A serine in a conserved Asp-Ser motif, the usual attachment point for phosphopantetheine in carrier proteins, marks one edge of this site. The target was a phosphopantetheine binding protein from Streptomycetaceae, and the binder was an antibody Fv. All structures and changes in binding described here were predicted by computation, and none was checked by measurement.

Target sequence: MTAPMSSGPTLQEFTALCADILGVPELAPESNFFDEGGDSISAARLAVELDERWELQIDMFEIFTAANIHELHSGMSEALSVE

Starting Fv: VH: EVQLVESGGGLVQPGGSLRLSCAASGFTISSAVVHWVRQAPGKGLEWVAYILPEKGETSYADSVKGRFTISADTSKNTAYLQMNSLRAEDTAVYYCARTIGGSSFVMDYWGQGTLVTVSS VL: DIQMTQSPSSLSASVGDRVTITCRASQSIAYSLAWYQQKPGKAPKLLIYSASKLGSGVPSRFSGSRSGTDFTLTISSLQPEDFATYYCQQYLIAPFTFGQGTKVEIK

Here is the predicted structure of the unmutated complex.
């Protein structure tokens, strides 16, 4: 079952993007982006990819402060589903 | 009230050293990003460095790498800029600035600056 | 390094005029663009962050917008206190480069 045709990624798509940016084969959504090897460069790349692929506005500080990938995704999904 | 007060500026000869201080009040620098930004007389703004004390992360402009060191003493709520091997082109007003919370690396509060003059 | 090219370098305007200032990034910076106002002898003041969000206490006559890597600061009706120099800055990735500034003068 594919995600709804919204303008944002599913949790699975988002987690895979994070894994790709970090250069790891897979991640758990409960993982912290920086604990798994993220830094300011990879965080900037994530922000640019989200903008380019989904036109999502995400602040670097949100990436730095999220407890895990699931929490970061939930914040973006709430903004997208405002109706 | 949030305040940032820079100090330590002055006249120094080329090759000399100065240490600038940025004393913070109204917030805790351990949870903030602190920047140094400089402005040469009659010129634009140039970002110099930041420190994120919570993560021990620092970054520098190429023009100052190897010569300047940013640091923080969270017990004194103060950030520092150690400037070594000073050159005439380092002459500027030096501002410290901060951000916290969801504003990312944007500089929402600035001090009033301290003048550094590097001249023979 | 990401270069920020700001234009014009100066402009003259009258109170009540609509003023636009542009800033172009040399590569994608997503929405990580701020605008600052600086008056002579004073520290810069944040006007806009995230390309379009107003800073605290900033009058609504200021607005920011983005089209790709082109960013615009607009003052809808210039006031006497708005004569100043304006800078854009990218803050996506260090070094957090500024544009060269735009001086807005009376006339």
């Amino acid at each position: 079952m594919t995600a709804p045709m919204s303008s944002g990624p599913t949790l699975q798509e988002f987690t895979a993007l994070c894994a790709d940016i970090l250069g790891v084969p897979e991640l758990a959504p409960e993982s912290n982006f920086f604990d798994e090897g993220g830094d300011s460069i990879s965080a900037a790349r994530l922000a640019v990819e989200l903008d380019e692929r989904w036109e999502l506005q995400i602040d670097m500080f949100e990436i730095f402060t999220a407890a895990n990938i699931h929490e970061l995704h939930s914040g973006m999904s709430e903004a997208l589903s405002v109706e | 009230e949030v305040q940032l007060v820079e100090s330590g500026g002055g006249l120094v000869q080329p090759g000399g050293s100065l240490r600038l201080s940025c004393a913070a009040s109204g917030f805790t620098i351990s949870s903030a990003v602190v920047h140094w930004v400089r402005q040469a007389p009659g010129k634009g703004l140039e970002w110099v460095a930041y420190i994120l004390p919570e993560k021990g992360e620092t970054s520098y402009a190429d023009s100052v790498k190897g010569r300047f060191t940013i640091s923080a003493d969270t017990s004194k709520n103060t950030a520092y800029l150690q400037m070594n091997s000073l050159r005439a082109e380092d002459t500027a007003v030096y501002y410290c600035a901060r951000t916290i919370g969801g504003s990312s690396f944007v500089m929402d509060y600035w001090g009033q600056g301290t003048l550094v003059t590097v001249s023979s | 390094d990401i270069q920020m090219t700001q234009s014009p370098s100066s402009l003259s305007a009258s109170v009540g005029d609509r003023v636009t200032i542009t800033c172009r990034a040399s590569q994608s910076i997503a929405y990580s663009l701020a605008w600052y106002q600086q008056k002579p002898g004073k520290a810069p003041k944040l006007l806009i962050y995230s390309a379009s969000k107003l800073g605290s206490g900033v009058p609504s006559r200021f607005s920011g917008s983005r089209s790709g890597t082109d960013f615009t600061l607009t003052i809808s009706s210039l006031q006497p206190e708005d004569f100043a120099t304006y800078y854009c800055q990218q803050y996506l990735i260090a070094p957090f480069t500024f544009g060269q500034g735009t001086k807005v003068e009376i006339k």

Numbering runs sequentially along each chain, not by an antibody scheme. Binder residues are marked VH or VL, and all others belong to the target.

The starting design, the first lead, lay across a helical surface and the loop from Q57 to D59. VH S104 hydrogen-bonded to D59, and VH F105 rested against M60 and F64. VL L92 covered A44 and M60, while VL I93 met I41 and A44. VL A30 lay against D51, VL Y31 against Q57, and the framework residue VL R66 formed a salt bridge with D51.

## Variant 1: VL Y91R and I93M

The paired substitutions VL Y91R and I93M, both in CDR-L3, were predicted to be damaging. In the lead, VL Y91 only grazed D59, and VL I93 sat on I41 and A44. Arginine could in principle pair with an aspartate, but the variant had no reliable docking arrangement, so neither new contacts nor individual blame could be assigned.

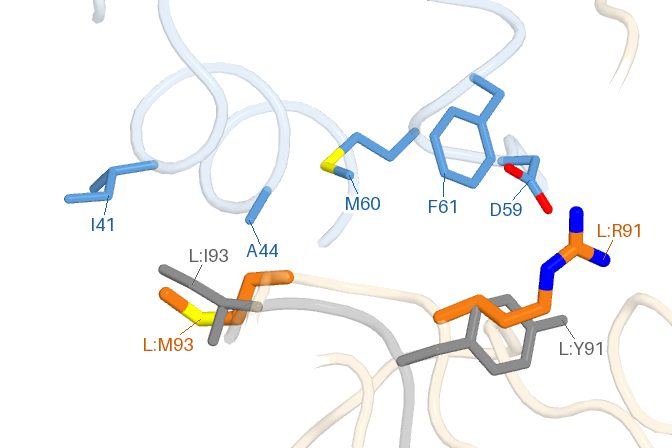
VL Y91R and I93M near target I41, A44, D59, M60 and F61, with old side chains gray, new ones orange and target residues blue. In every panel, a dashed line is a polar contact in that particular model; the text counts only contacts that most of the models share.

## Variant 2: VL L92R and I93L

With VL L92R and I93L, the variant scored far below the current lead. The original CDR-L3 pair covered nonpolar I41, A44 and M60, whereas the variant could not be placed with confidence. A charge on this greasy patch was a plausible cause, since arginine would shed water without an obvious partner.

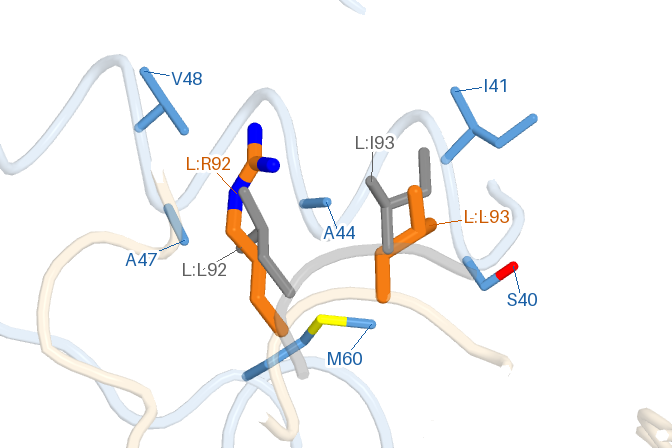
VL L92R and I93L beside target I41, A44, V48 and M60.

## Variant 3: VH G102P and VL S28T

VH G102P in CDR-H3 and VL S28T in CDR-L1 were predicted to be tolerated, scoring about level with the lead. The glycine had brushed F61, and the proline only skimmed D59, F61 and E62. The serine had been loosely near V48, D51 and E52, while threonine, with its extra methyl group, settled against V48. These modest changes brought no net gain and were not kept.

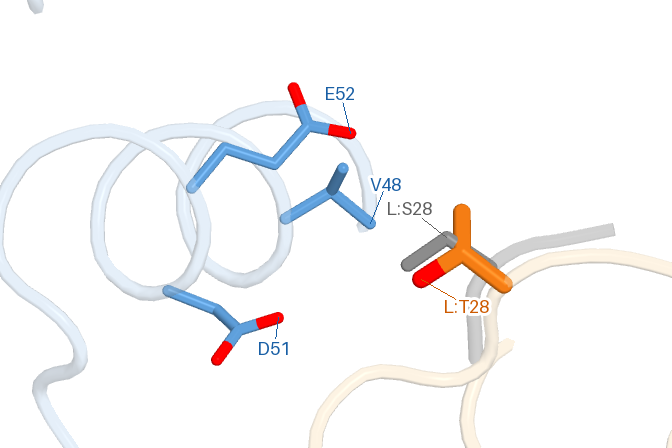
VL S28T with target V48, D51 and E52.

## Variant 4: VH E57V and G101W

The predicted effect of VH E57V with G101W was strongly negative. VH E57 in CDR-H2 had lightly touched S40 and F64, and VH G101 in CDR-H3 had no consistent contact. No dependable binding mode emerged for the variant. Tryptophan may have crowded the loop or removed flexibility that glycine supplied, but the old contacts did not explain so large a loss.

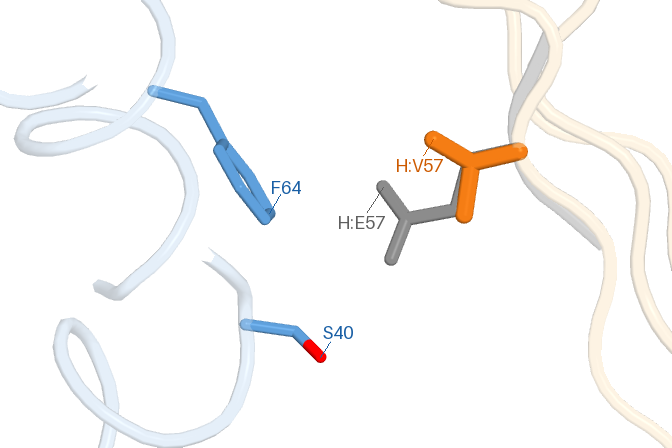
VH E57V, laid onto the earlier design's pose, near target S40 and F64.

## Variant 5: VH E57A and S104T

VH E57A together with S104T was expected to hurt binding. The serine had made backbone and side-chain hydrogen bonds to D59, while the glutamate was peripheral. Threonine retains a hydroxyl, but the variant's placement was too uncertain to show whether it still reached D59.

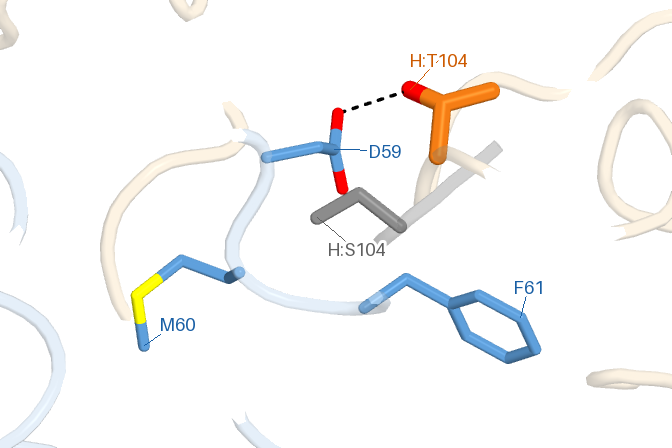
VH S104T beside target D59, M60 and F61.

## Variant 6: VH S104Y

On its own, VH S104Y made the modelled interaction weaker. The backbone hydrogen bond to D59 survived, but the side-chain bond disappeared. Tyrosine carries its hydroxyl much farther from the backbone than serine does, probably too far for this nearby carboxylate.

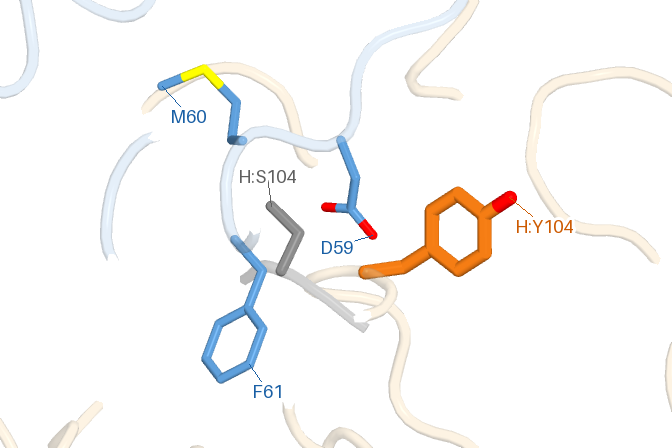
VH S104Y beside target D59, M60 and F61.

## Variant 7: VL I93L

The single substitution VL I93L was predicted to be advantageous, and this variant became the current lead. Leucine kept the contacts with I41 and A44 and added S40. It branches one carbon farther out than isoleucine, which apparently fitted this helical surface better. The result also pointed to VL L92R as the source of the loss in variant 2.

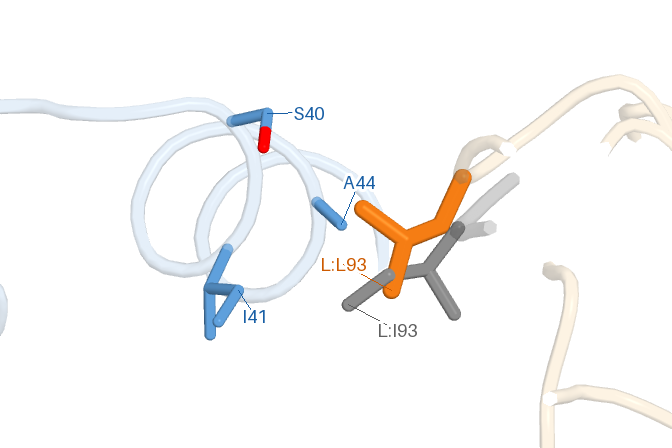
VL I93L against target S40, I41 and A44.

## Variant 8: VH G101I and F105W

Combining VH G101I and F105W in CDR-H3 gave a variant that scored below the current lead. Isoleucine reached F61, where glycine had made no lasting contact, and tryptophan covered M60, F61 and F64, as phenylalanine did in this lead. However, VH S104 lost its hydrogen bond to D59, and VH K55 left T65. The added bulk may have displaced neighbouring residues, costing more than the new packing returned.

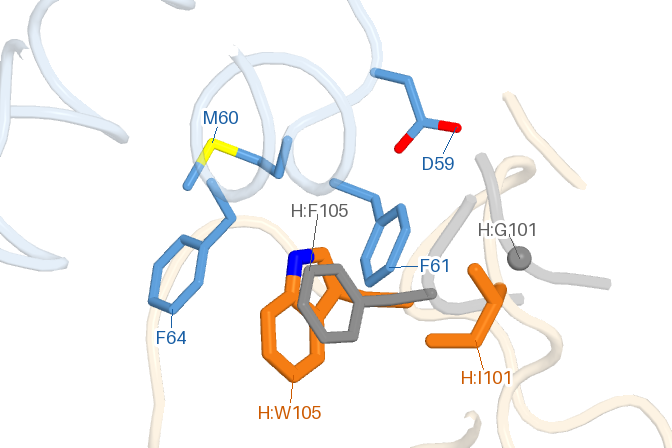
VH G101I and F105W with target D59, M60, F61 and F64.

## Variant 9: VH S104F and VL S28Y

VH S104F with VL S28Y was predicted to be severely damaging. In the lead, the VH serine bonded to D59 and the VL serine lay against V48. The variant found no convincing position on the target. Phenylalanine has no hydroxyl to offer D59, and both rings demand far more room than serine, though their separate effects were unknown.

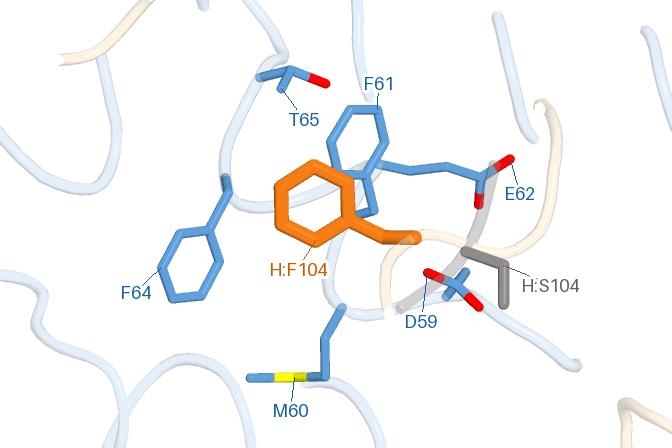
VH S104F, laid onto the earlier design's pose, near target D59, M60, F61 and F64.

## Variant 10: VH K55E and VL L93N

The modelled interaction became much weaker with VH K55E and VL L93N. The CDR-H2 lysine had rested on T65, but glutamate made no stable contact. Asparagine kept only A44 from the leucine's patch, losing S40 and I41. Elsewhere, VH E57 left F64, VH S104 lost its bond to D59, and VL S28 left V48. An added negative charge facing an acidic target and a polar amide on a largely nonpolar patch could each have contributed.

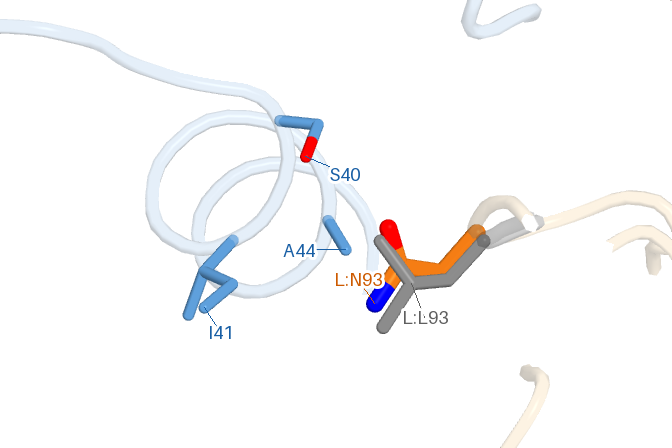
VL L93N with target S40, I41 and A44.

## Variant 11: VL S28N and Y31N

VL S28N and Y31N, both in CDR-L1, were expected to help, and the variant took over as the current lead. VL N28 kept the serine's contact with V48 and added hydrogen bonds to D51 and E52. VL N31 gave up the tyrosine's packing on D51 but stayed against Q57 and gained a backbone hydrogen bond to it. Amides can donate hydrogen bonds without adding charge, which plausibly suited this acidic, polar stretch. The credit belonged to the pair.

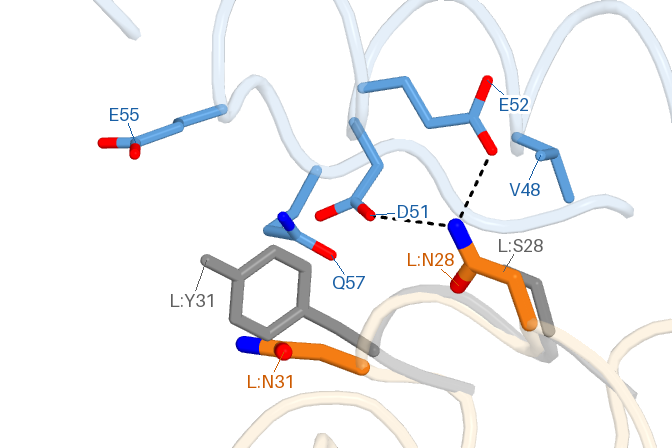
VL S28N and Y31N among target V48, D51, E52 and Q57.

## Variant 12: VL N31Y and L93V

The variant carrying VL N31Y and L93V scored far below the current lead. The restored tyrosine lay against Q57 without the backbone hydrogen bond. Valine, shorter than leucine, lost S40 and I41 and scarcely reached A44. VH V33, K55 and E57 also lost their contacts with F61, T65 and F64, respectively, suggesting that changes in VL had shifted the whole Fv.

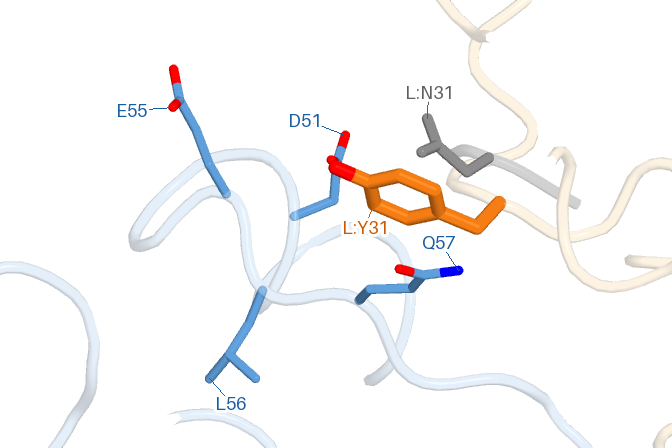
VL N31Y near target D51, E55, L56 and Q57.

## Variant 13: VH K55Q and F105M

For VH K55Q with F105M, the predicted effect was positive, and both were carried forward in a new lead. Glutamine stayed against T65, as lysine had. In the preceding lead, VH F105 had a backbone hydrogen bond to D59 and covered M60 and F61. Methionine retained these and also reached F64, which VH L52 now contacted too. A flexible side chain may have nestled among the target's rings more easily, although neither substitution was tested alone.

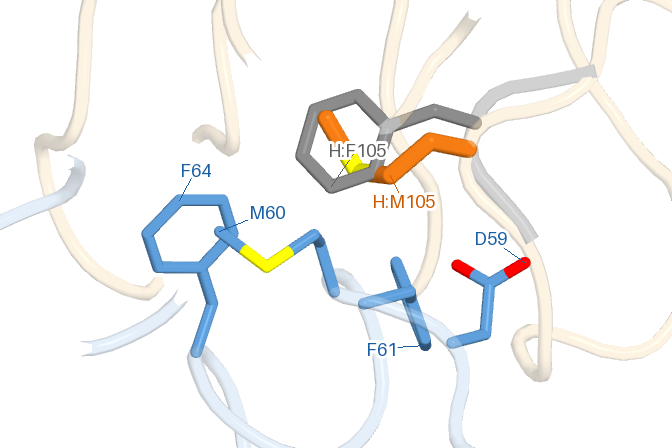
VH F105M against target D59, M60, F61 and F64.

## Variant 14: VH S104T

VH S104T alone was predicted to be neutral, so the lead kept its serine. Threonine made the same hydrogen bond to D59, consistent with a position that favored a hydroxyl close to the backbone. This cast suspicion on VH E57A in variant 5, though that background was different.

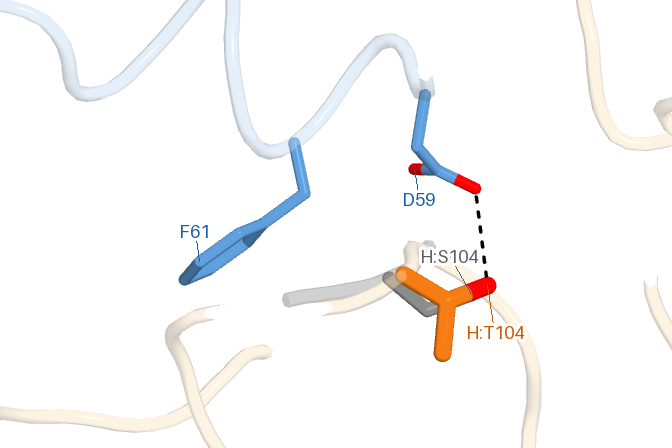
VH S104T beside target D59 and F61.

## Variant 15: VH L52I and M105F

VH L52I with M105F was expected to hurt considerably. In CDR-H2, isoleucine touched F61 and F64 just as leucine had. Phenylalanine still covered M60, F61 and F64, but the backbone hydrogen bond to D59 was gone. Earlier, phenylalanine had supported that bond, so the ring alone was not a sufficient explanation. Two stiffer side chains on one patch may have fitted poorly, but the contacts only partly accounted for the drop.

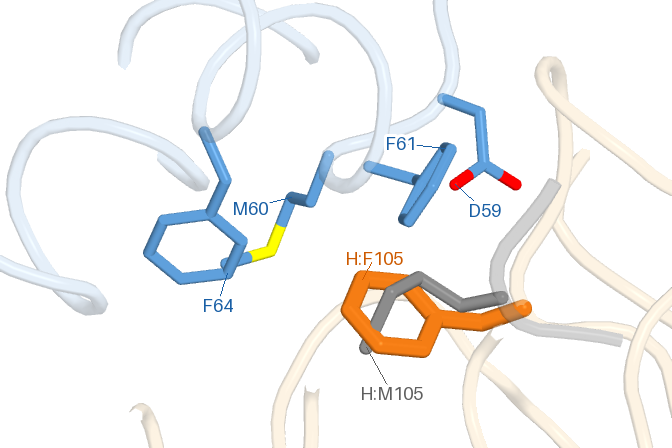
VH M105F against target D59, M60, F61 and F64.

## What the predictions favored

The best design was variant 13, carrying VH K55Q and F105M with VL S28N, Y31N and I93L. It scored far above the start, with a confidently predicted interface.

Final Fv: VH: EVQLVESGGGLVQPGGSLRLSCAASGFTISSAVVHWVRQAPGKGLEWVAYILPEQGETSYADSVKGRFTISADTSKNTAYLQMNSLRAEDTAVYYCARTIGGSSMVMDYWGQGTLVTVSS VL: DIQMTQSPSSLSASVGDRVTITCRASQNIANSLAWYQQKPGKAPKLLIYSASKLGSGVPSRFSGSRSGTDFTLTISSLQPEDFATYYCQQYLLAPFTFGQGTKVEIK

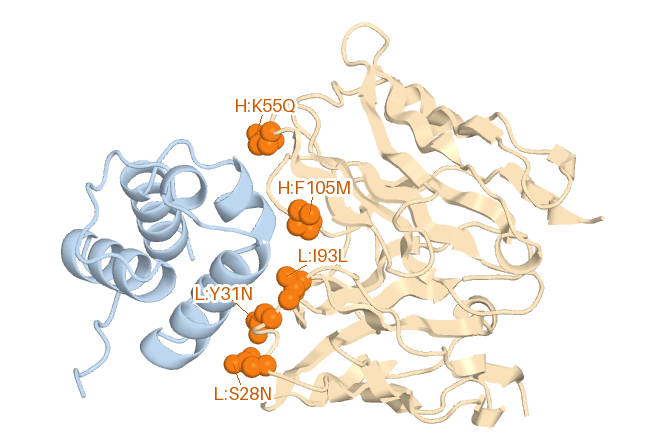
The final complex, with the target pale blue, the binder pale orange and side chains that differ from the start as orange spheres.

The predictions favored nonpolar cover on two neighbouring patches. On M60, F61 and F64, the best arrangement used flexible VH M105, supported by VH V33, L52 and E57, with neutral VH Q55 on T65. Around S40, I41, A44 and M60, it used leucines at VL 92 and 93.

The polar positions favored compact hydrogen-bonding groups: serine or threonine at VH 104 for D59, and asparagines at VL 28 and 31 for D51, E52 and Q57. VL A30 and R66 also met D51, though neither was varied.

The clearest things to avoid were an aromatic ring at VH 104 and arginine at VL 92. On evidence from paired substitutions only, the predictions also disfavored bulk at VH 101, glutamate at VH 55, replacing VH E57, and a shorter or polar side chain at VL 93.